A lone tryptophan sits among the alanines and leucines of a largely helical, hydrophobic site on the target, a tetracycline repressor-like C-terminal domain-containing protein from Actinomycetota.

Target sequence: MDVTGGGQGHTDTGEPRQTRARRGRPRDPGVDTAIRAATLDLLGEIGYARFVPEVPDTGTLPADMRVFLTALLRAREAASRALSAVTGEIASNPELRAAWRHGVAGALTGCLRTIVSHAVERGELPPDSDVELLAQLPLSLLQNWRQSHDERPDEAVVERIVAQFYTPR

Starting 75-residue minibinder: MSVEERVREVLDSKLSKEEKKKAVLEILEEYSKEYVEIPEEFREGIDELMDIGSVFLPMLLAVVEVFVAYIEAKR

The interfaces described here were predicted, and every change in binding came from a computational model, with nothing measured.

At the start, the binder's third helix lay along the target's Ala71 to Val86 stretch. The following loop reached target Phe68, and the fourth helix ran past target Phe51, Trp100 and Ile90. Each variant was made from, and compared with, the best design so far, called the template.

## Variant 1: positions 42 and 66

Phe42Trp+Val66Ala lowered computed binding. The tryptophan, in the third helix, covered the same target residues as the phenylalanine, Ala82 and Val86. In the fourth helix, alanine only grazed target Leu83 and Ile90, where valine had packed, and binder Met59 lost target Ala79. Thinner hydrophobic packing may explain the drop, although the mutations were not separated.

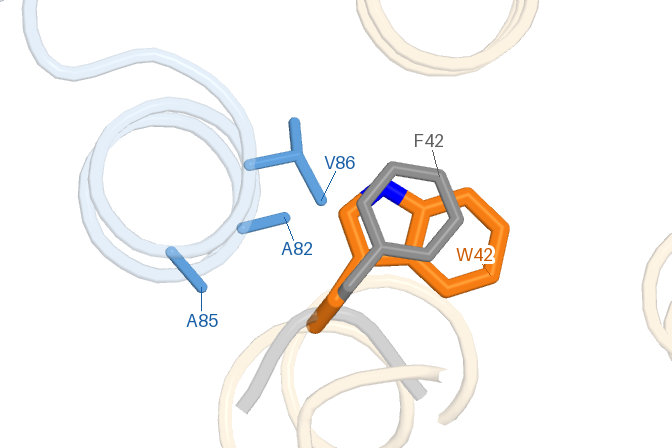
Phe42Trp beside target Ala82, Ala85 and Val86, with the old side chain gray, the new one orange and target residues blue. Throughout, dashed lines are the polar contacts of just the one model drawn; some don't hold up in repeat predictions, and the text doesn't count them.

## Variant 2: position 55

With Val55Pro, computed binding went up, and this variant became the template. The loop residue kept target Phe68 and Cys111 but gave up Pro53. Elsewhere, binder Met59 gained target Val104 and binder Ile52 lost target Ala71. These exchanges do not clearly explain the gain; proline may have held the loop in a shape that suited the site.

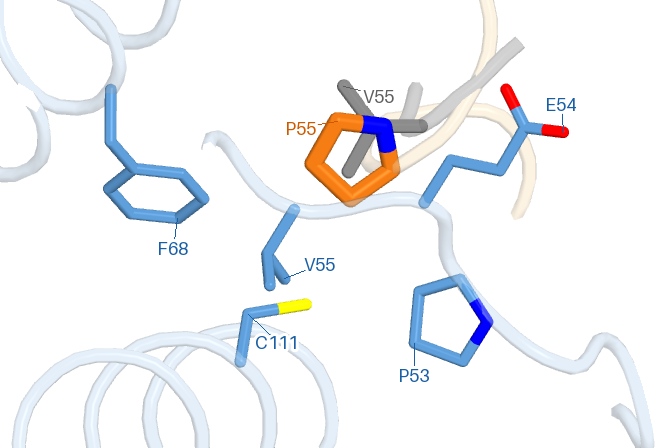
Val55Pro with target Pro53, Glu54, Val55, Phe68 and Cys111.

## Variant 3: position 58

The predicted effect of Pro58Thr was negative. Near the start of the fourth helix, proline had touched target Phe51 and Ala107, whereas threonine kept only Phe51. Binder Leu57 and Leu61 also came away from that aromatic ring, suggesting that proline helped position its neighbors as well as supplying a nonpolar surface.

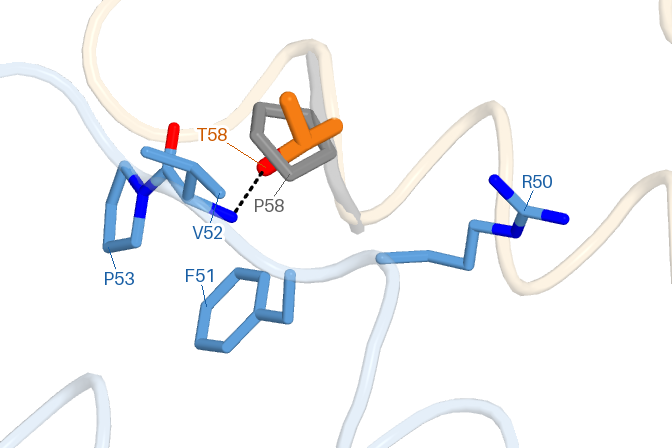
Pro58Thr near target Arg50, Phe51, Val52 and Pro53, with the old binder laid onto the new pose.

## Variant 4: positions 42, 59 and 67

Phe42Ile+Met59Gln+Phe67Ile scored far below the template in the model. Met59, in the fourth helix, had spanned target Ala75, Arg76, Ala79, Trp100 and Val104, but the polar glutamine retained only Val104. Both phenylalanines had touched target Val86, and neither isoleucine did, although Ile42 packed against Ala82 and Ala85. The binder shifted, bringing its Ser54 against target Glu54. Lost hydrophobic coverage was the likely cost, with no single mutation isolated.

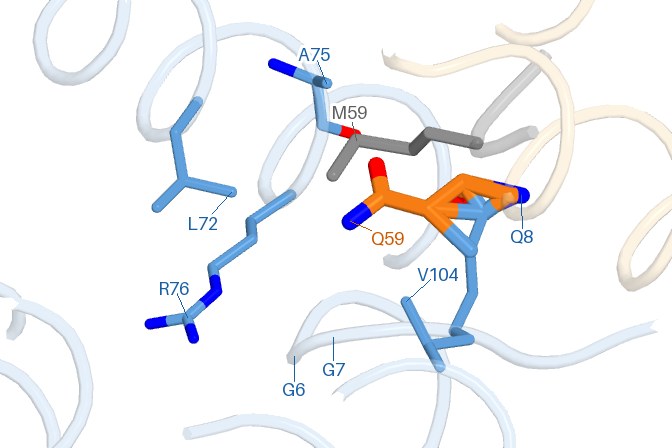
Met59Gln with target residues including Leu72, Ala75, Arg76 and Val104.

## Variant 5: positions 11 and 56

Computed binding fell steeply with Leu11Ile+Phe56Lys, and the model could not place the binder reliably. Leu11, in the first helix, had touched target Phe51. The loop residue Phe56 had nestled among target Phe68, Ala71, Leu72, Ala75 and Leu108. Putting a charge into that nonpolar pocket seemed the likelier cause, since the other mutation was chemically mild.

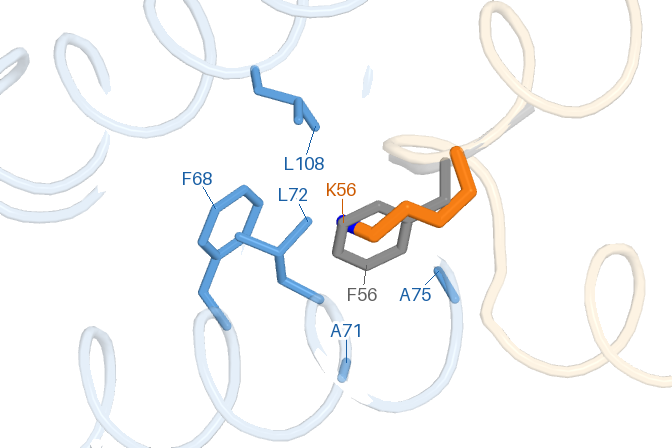
Phe56Lys laid onto the earlier design's pose, among target Phe68, Ala71, Leu72, Ala75 and Leu108.

## Variant 6: positions 42 and 62

Phe42Gln+Ala62Pro had a strongly negative predicted effect and left the binding position uncertain. Binder Phe42 had covered target Ala82 and Val86, a nonpolar patch poorly suited to an amide. Binder Ala62 had fitted against target Ile46 and Trp100 from within the fourth helix, where proline would remove a backbone hydrogen bond. Either mutation could have been responsible.

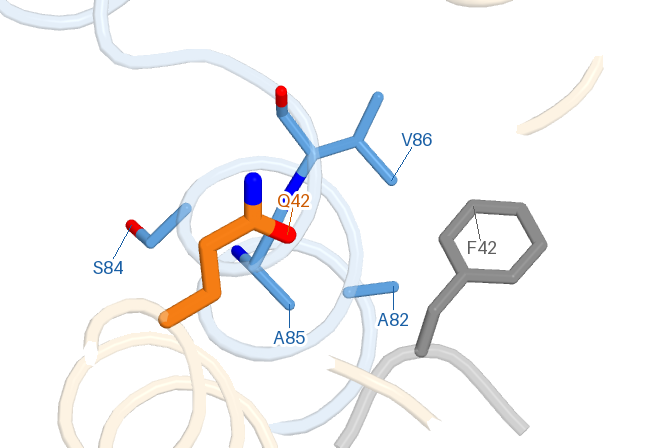
Phe42Gln laid onto the earlier design's pose, beside target Ala82, Ser84, Ala85 and Val86.

## Variant 7: positions 4 and 41

Glu4Leu+Glu41Gln left computed binding essentially unchanged, so the template stayed. Position 4, in the first helix, had no consistent target contact with either side chain. In the third helix, Glu41 had only brushed target Arg81, Ala82 and Ala85, while glutamine rested on Arg81. The negative charge there apparently contributed little, despite the nearby arginine.

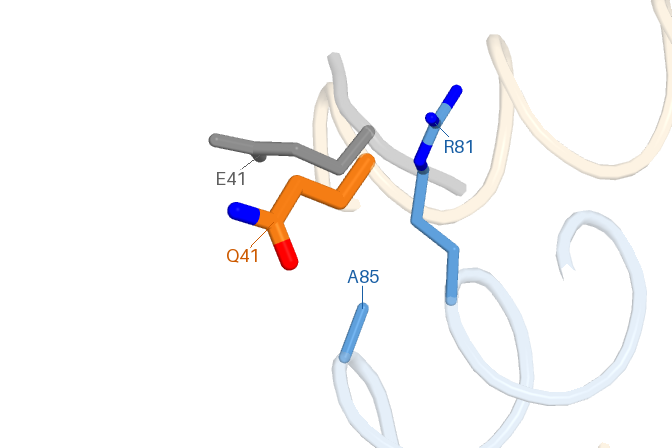
Glu41Gln beside target Arg81 and Ala85.

## Variant 8: position 49

Leu49Tyr scored below the template for predicted binding. Both side chains reached from the third helix to target Ala75, Ala78 and Ala79, but with tyrosine the binder moved. Its Ile52 regained target Ala71, and its loop rearranged its hydrogen bonds to target Glu54. Meanwhile, binder Pro55 lost target Cys111 and binder Leu57 lost target Phe51. The larger ring probably could not fit against the alanines without displacing the rest of the interface.

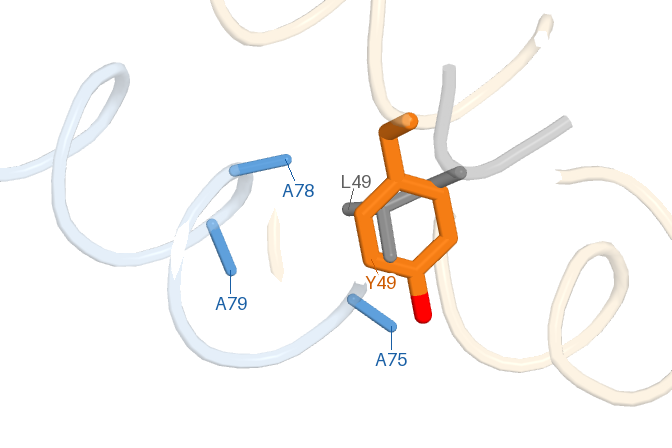
Leu49Tyr against target Ala75, Ala78 and Ala79.

## Variant 9: positions 12, 66 and 73

Asp12Glu+Val66Leu+Ala73Met raised computed binding, and all three mutations were carried forward. Position 12, in the first helix, still only skimmed target Phe51. In the fourth helix, Leu66 kept target Leu83 and added Trp100. Where Ala73 had scarcely reached target Ile35, methionine packed against Asp32, Ile35, Arg36 and Ile90, and its backbone hydrogen-bonded to Arg27. Binder Tyr70 and Glu72 also gained target Ile90 and Ile35, respectively. The longer nonpolar side chains plausibly filled spare room, though their separate contributions were unknown.

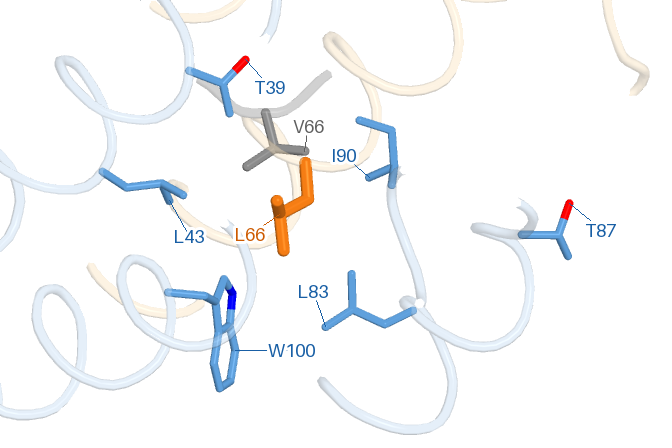
Val66Leu among target Thr39, Leu43, Leu83, Thr87, Ile90 and Trp100.

## Variant 10: position 75

Computed binding went down with Arg75Trp. The binder's C-terminal arginine had made a backbone hydrogen bond to target Arg27, and tryptophan found no lasting contact. Binder Met73 lost both its own bond to Arg27 and its packing on target Asp32, although binder Val63 gained target Trp100. The bulky ring may have unsettled this end of the binder.

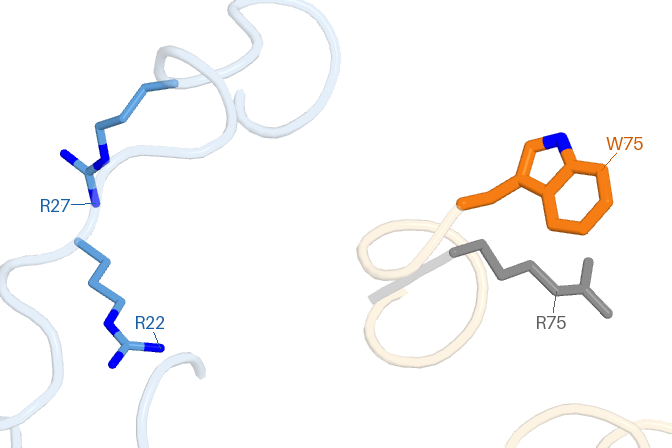
Arg75Trp with target Arg22 and Arg27.

## Variant 11: positions 25 and 57

The predicted effect of Leu25Met+Leu57Tyr was positive, making this the new template. Position 25, in the second helix, had no regular contact with the target before or after. At the start of the fourth helix, tyrosine replaced leucine against target Phe51, possibly benefiting from contact between aromatic rings. Binder Ile52, Pro55 and Val63 also picked up target Ala71, Pro53 and Trp100, respectively. An indirect contribution from Met25 could not be excluded.

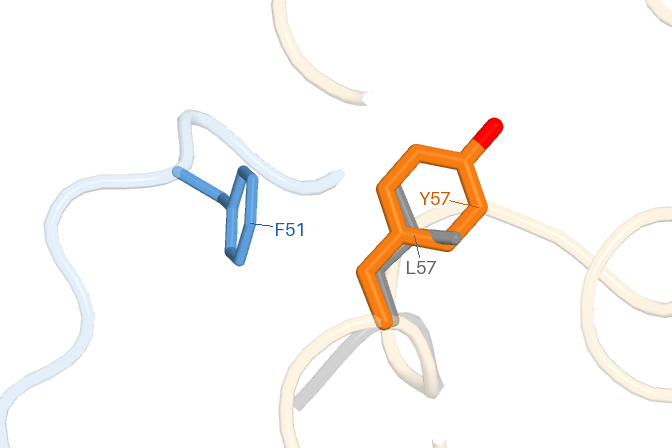
Leu57Tyr beside target Phe51.

## Variant 12: positions 12 and 59

Glu12Leu+Met59Val brought computed binding down. Binder position 12 packed against target Phe51 with either side chain. Valine at 59, however, kept only target Trp100, giving up Ala75, Arg76, Ala79 and Val104, and binder Met73 lost target Asp32. Together with the earlier glutamine, this suggested that position 59 needed both length and nonpolar character, although neither replacement was tried alone.

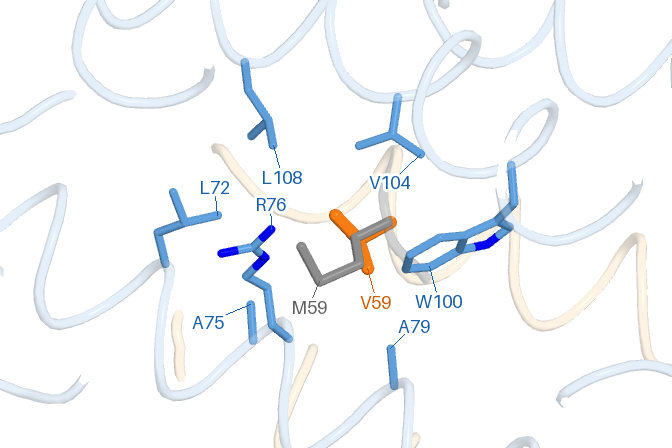
Met59Val with target Leu72, Ala75, Arg76, Ala79, Trp100, Val104 and Leu108.

## Variant 13: position 55

In the model, Pro55Ile scored far below the template. Isoleucine kept target Phe68 but traded Pro53 and Glu54 for the target's Val55. Binder Ser54 lost its hydrogen bond to the backbone of target Glu54, while binder Pro58 and Val63 lost target Ala107 and Trp100, respectively. Proline had now outscored both valine and isoleucine, which pointed to loop geometry mattering more than hydrophobic bulk.

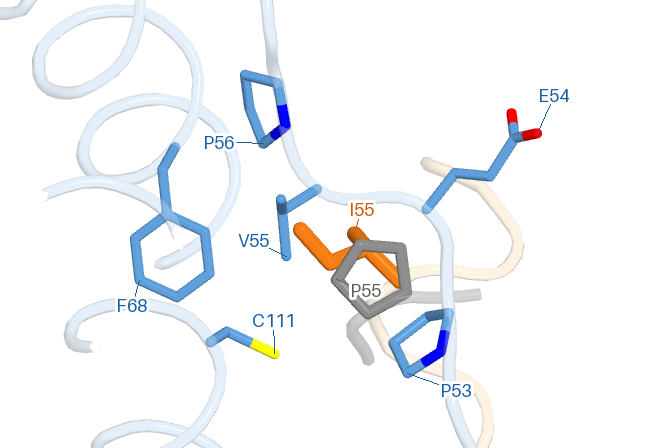
Pro55Ile with target Pro53, Glu54, Val55, Pro56, Phe68 and Cys111.

## Variant 14: positions 42 and 63

Phe42Tyr+Val63Pro sent computed binding sharply down, and no dependable complex emerged. Binder Phe42 had lain against target Ala82 and Ala85, and binder Val63 against Ala79, Leu83 and Trp100. Tyrosine added only a hydroxyl, so proline distorting the middle of the fourth helix was the more plausible cause.

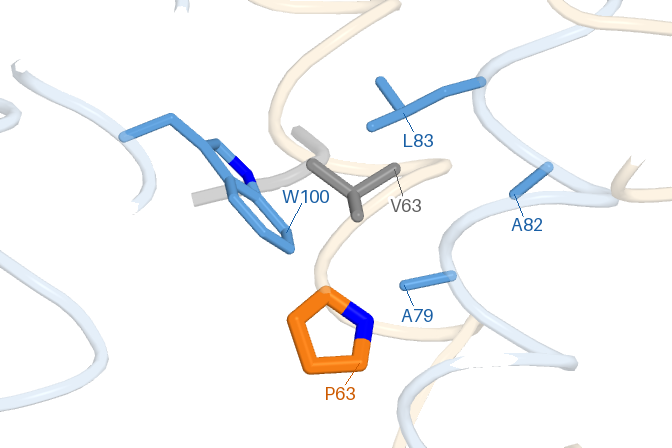
Val63Pro laid onto the earlier design's pose, near target Ala79, Ala82, Leu83 and Trp100.

## Variant 15: positions 42 and 70

For Phe42Arg+Tyr70Ile, the predicted effect was strongly negative, with the binder's placement unresolved. Arginine put a charge where binder Phe42 had met target Ala82 and Ala85. Isoleucine removed the fourth-helix ring that had covered target Val86 and Thr87. Losing both aromatics may have released this stretch of the target, but their individual roles remained unclear.

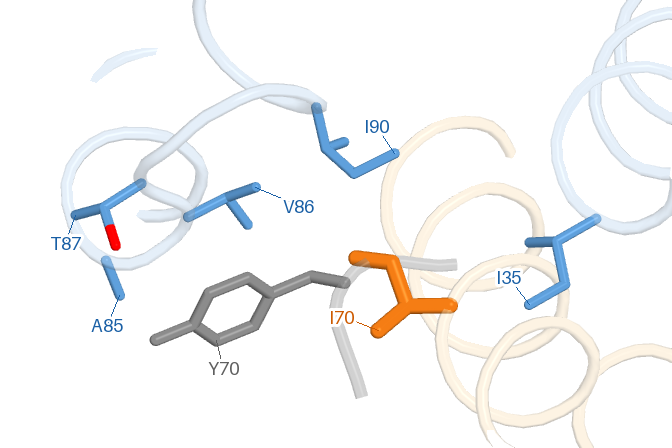
Tyr70Ile laid onto the earlier design's pose, near target Ile35, Ala85, Val86, Thr87 and Ile90.

## Variant 16: positions 44 and 52

Glu44Asp+Ile52Ala, both in the third helix, reduced computed binding. Position 44 lost only a glancing contact with target Arg81. Ile52 had packed against target Ala71, Arg74 and Ala75, whereas alanine hardly reached the two alanines. Binder Glu48 switched its salt bridge from target Arg74 to Arg81, and binder Leu49 and Val63 lost target Ala78 and Trp100, respectively. The smaller side chain at 52 probably loosened the helix's fit.

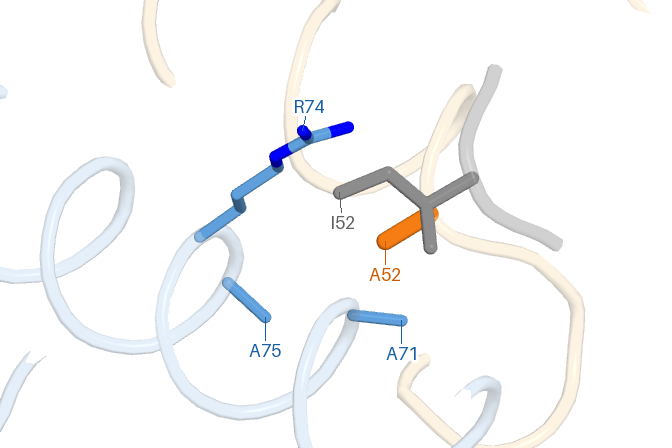
Glu44Asp+Ile52Ala, showing position 52 beside target Ala71, Arg74 and Ala75.

## The resulting design

The best design was variant 11, carrying Asp12Glu+Leu25Met+Val55Pro+Leu57Tyr+Val66Leu+Ala73Met. Its computed binding was far above that of the starting design, and its interface was predicted with confidence.

Final sequence: MSVEERVREVLESKLSKEEKKKAVMEILEEYSKEYVEIPEEFREGIDELMDIGSPFYPMLLAVVELFVAYIEMKR

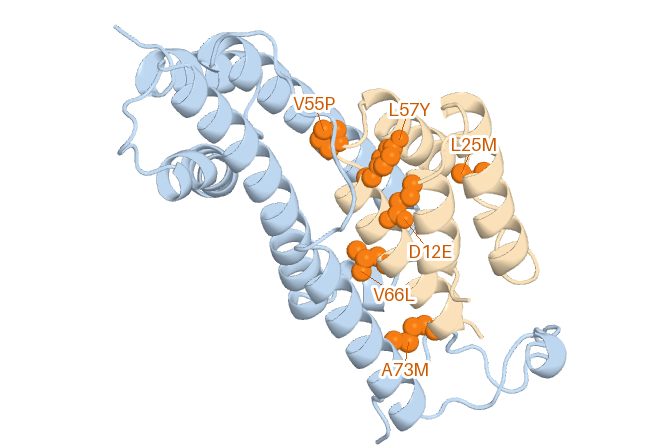
The whole final complex, with the target pale blue, the binder pale orange and side chains that differ from the start as orange spheres.

## What the predictions favored

The predictions favored continuous nonpolar packing, sized to each patch. Binder Phe56 filled the pocket at target Phe68, Leu72 and Leu108, and the long, flexible Met59 bridged from target Ala75 to Trp100 and Val104. A small Ala62 and the aliphatic Val63 and Leu66 completed the packing around Trp100. Binder Leu49 and Ile52 suited the alanine-rich target helix, with Glu48 pairing with target Arg74 beside them.

Around this core, the model preferred prolines at binder positions 55 and 58, the clearest results from single mutations alongside Leu49. Tyr57 against target Phe51 and Met73 against target Ile35 and Ile90 were favored within combinations. Binder Phe42 and Tyr70, over target Ala82 to Thr87, looked worth keeping, although every replacement came with other mutations.

The predictions argued against tyrosine at binder position 49, isoleucine at 55 and tryptophan at 75. With less certainty about individual causes, they also disfavored charged or polar side chains at 42, 56 and 59, smaller ones at 52, 59 and 66, and proline within the fourth helix at 62 or 63.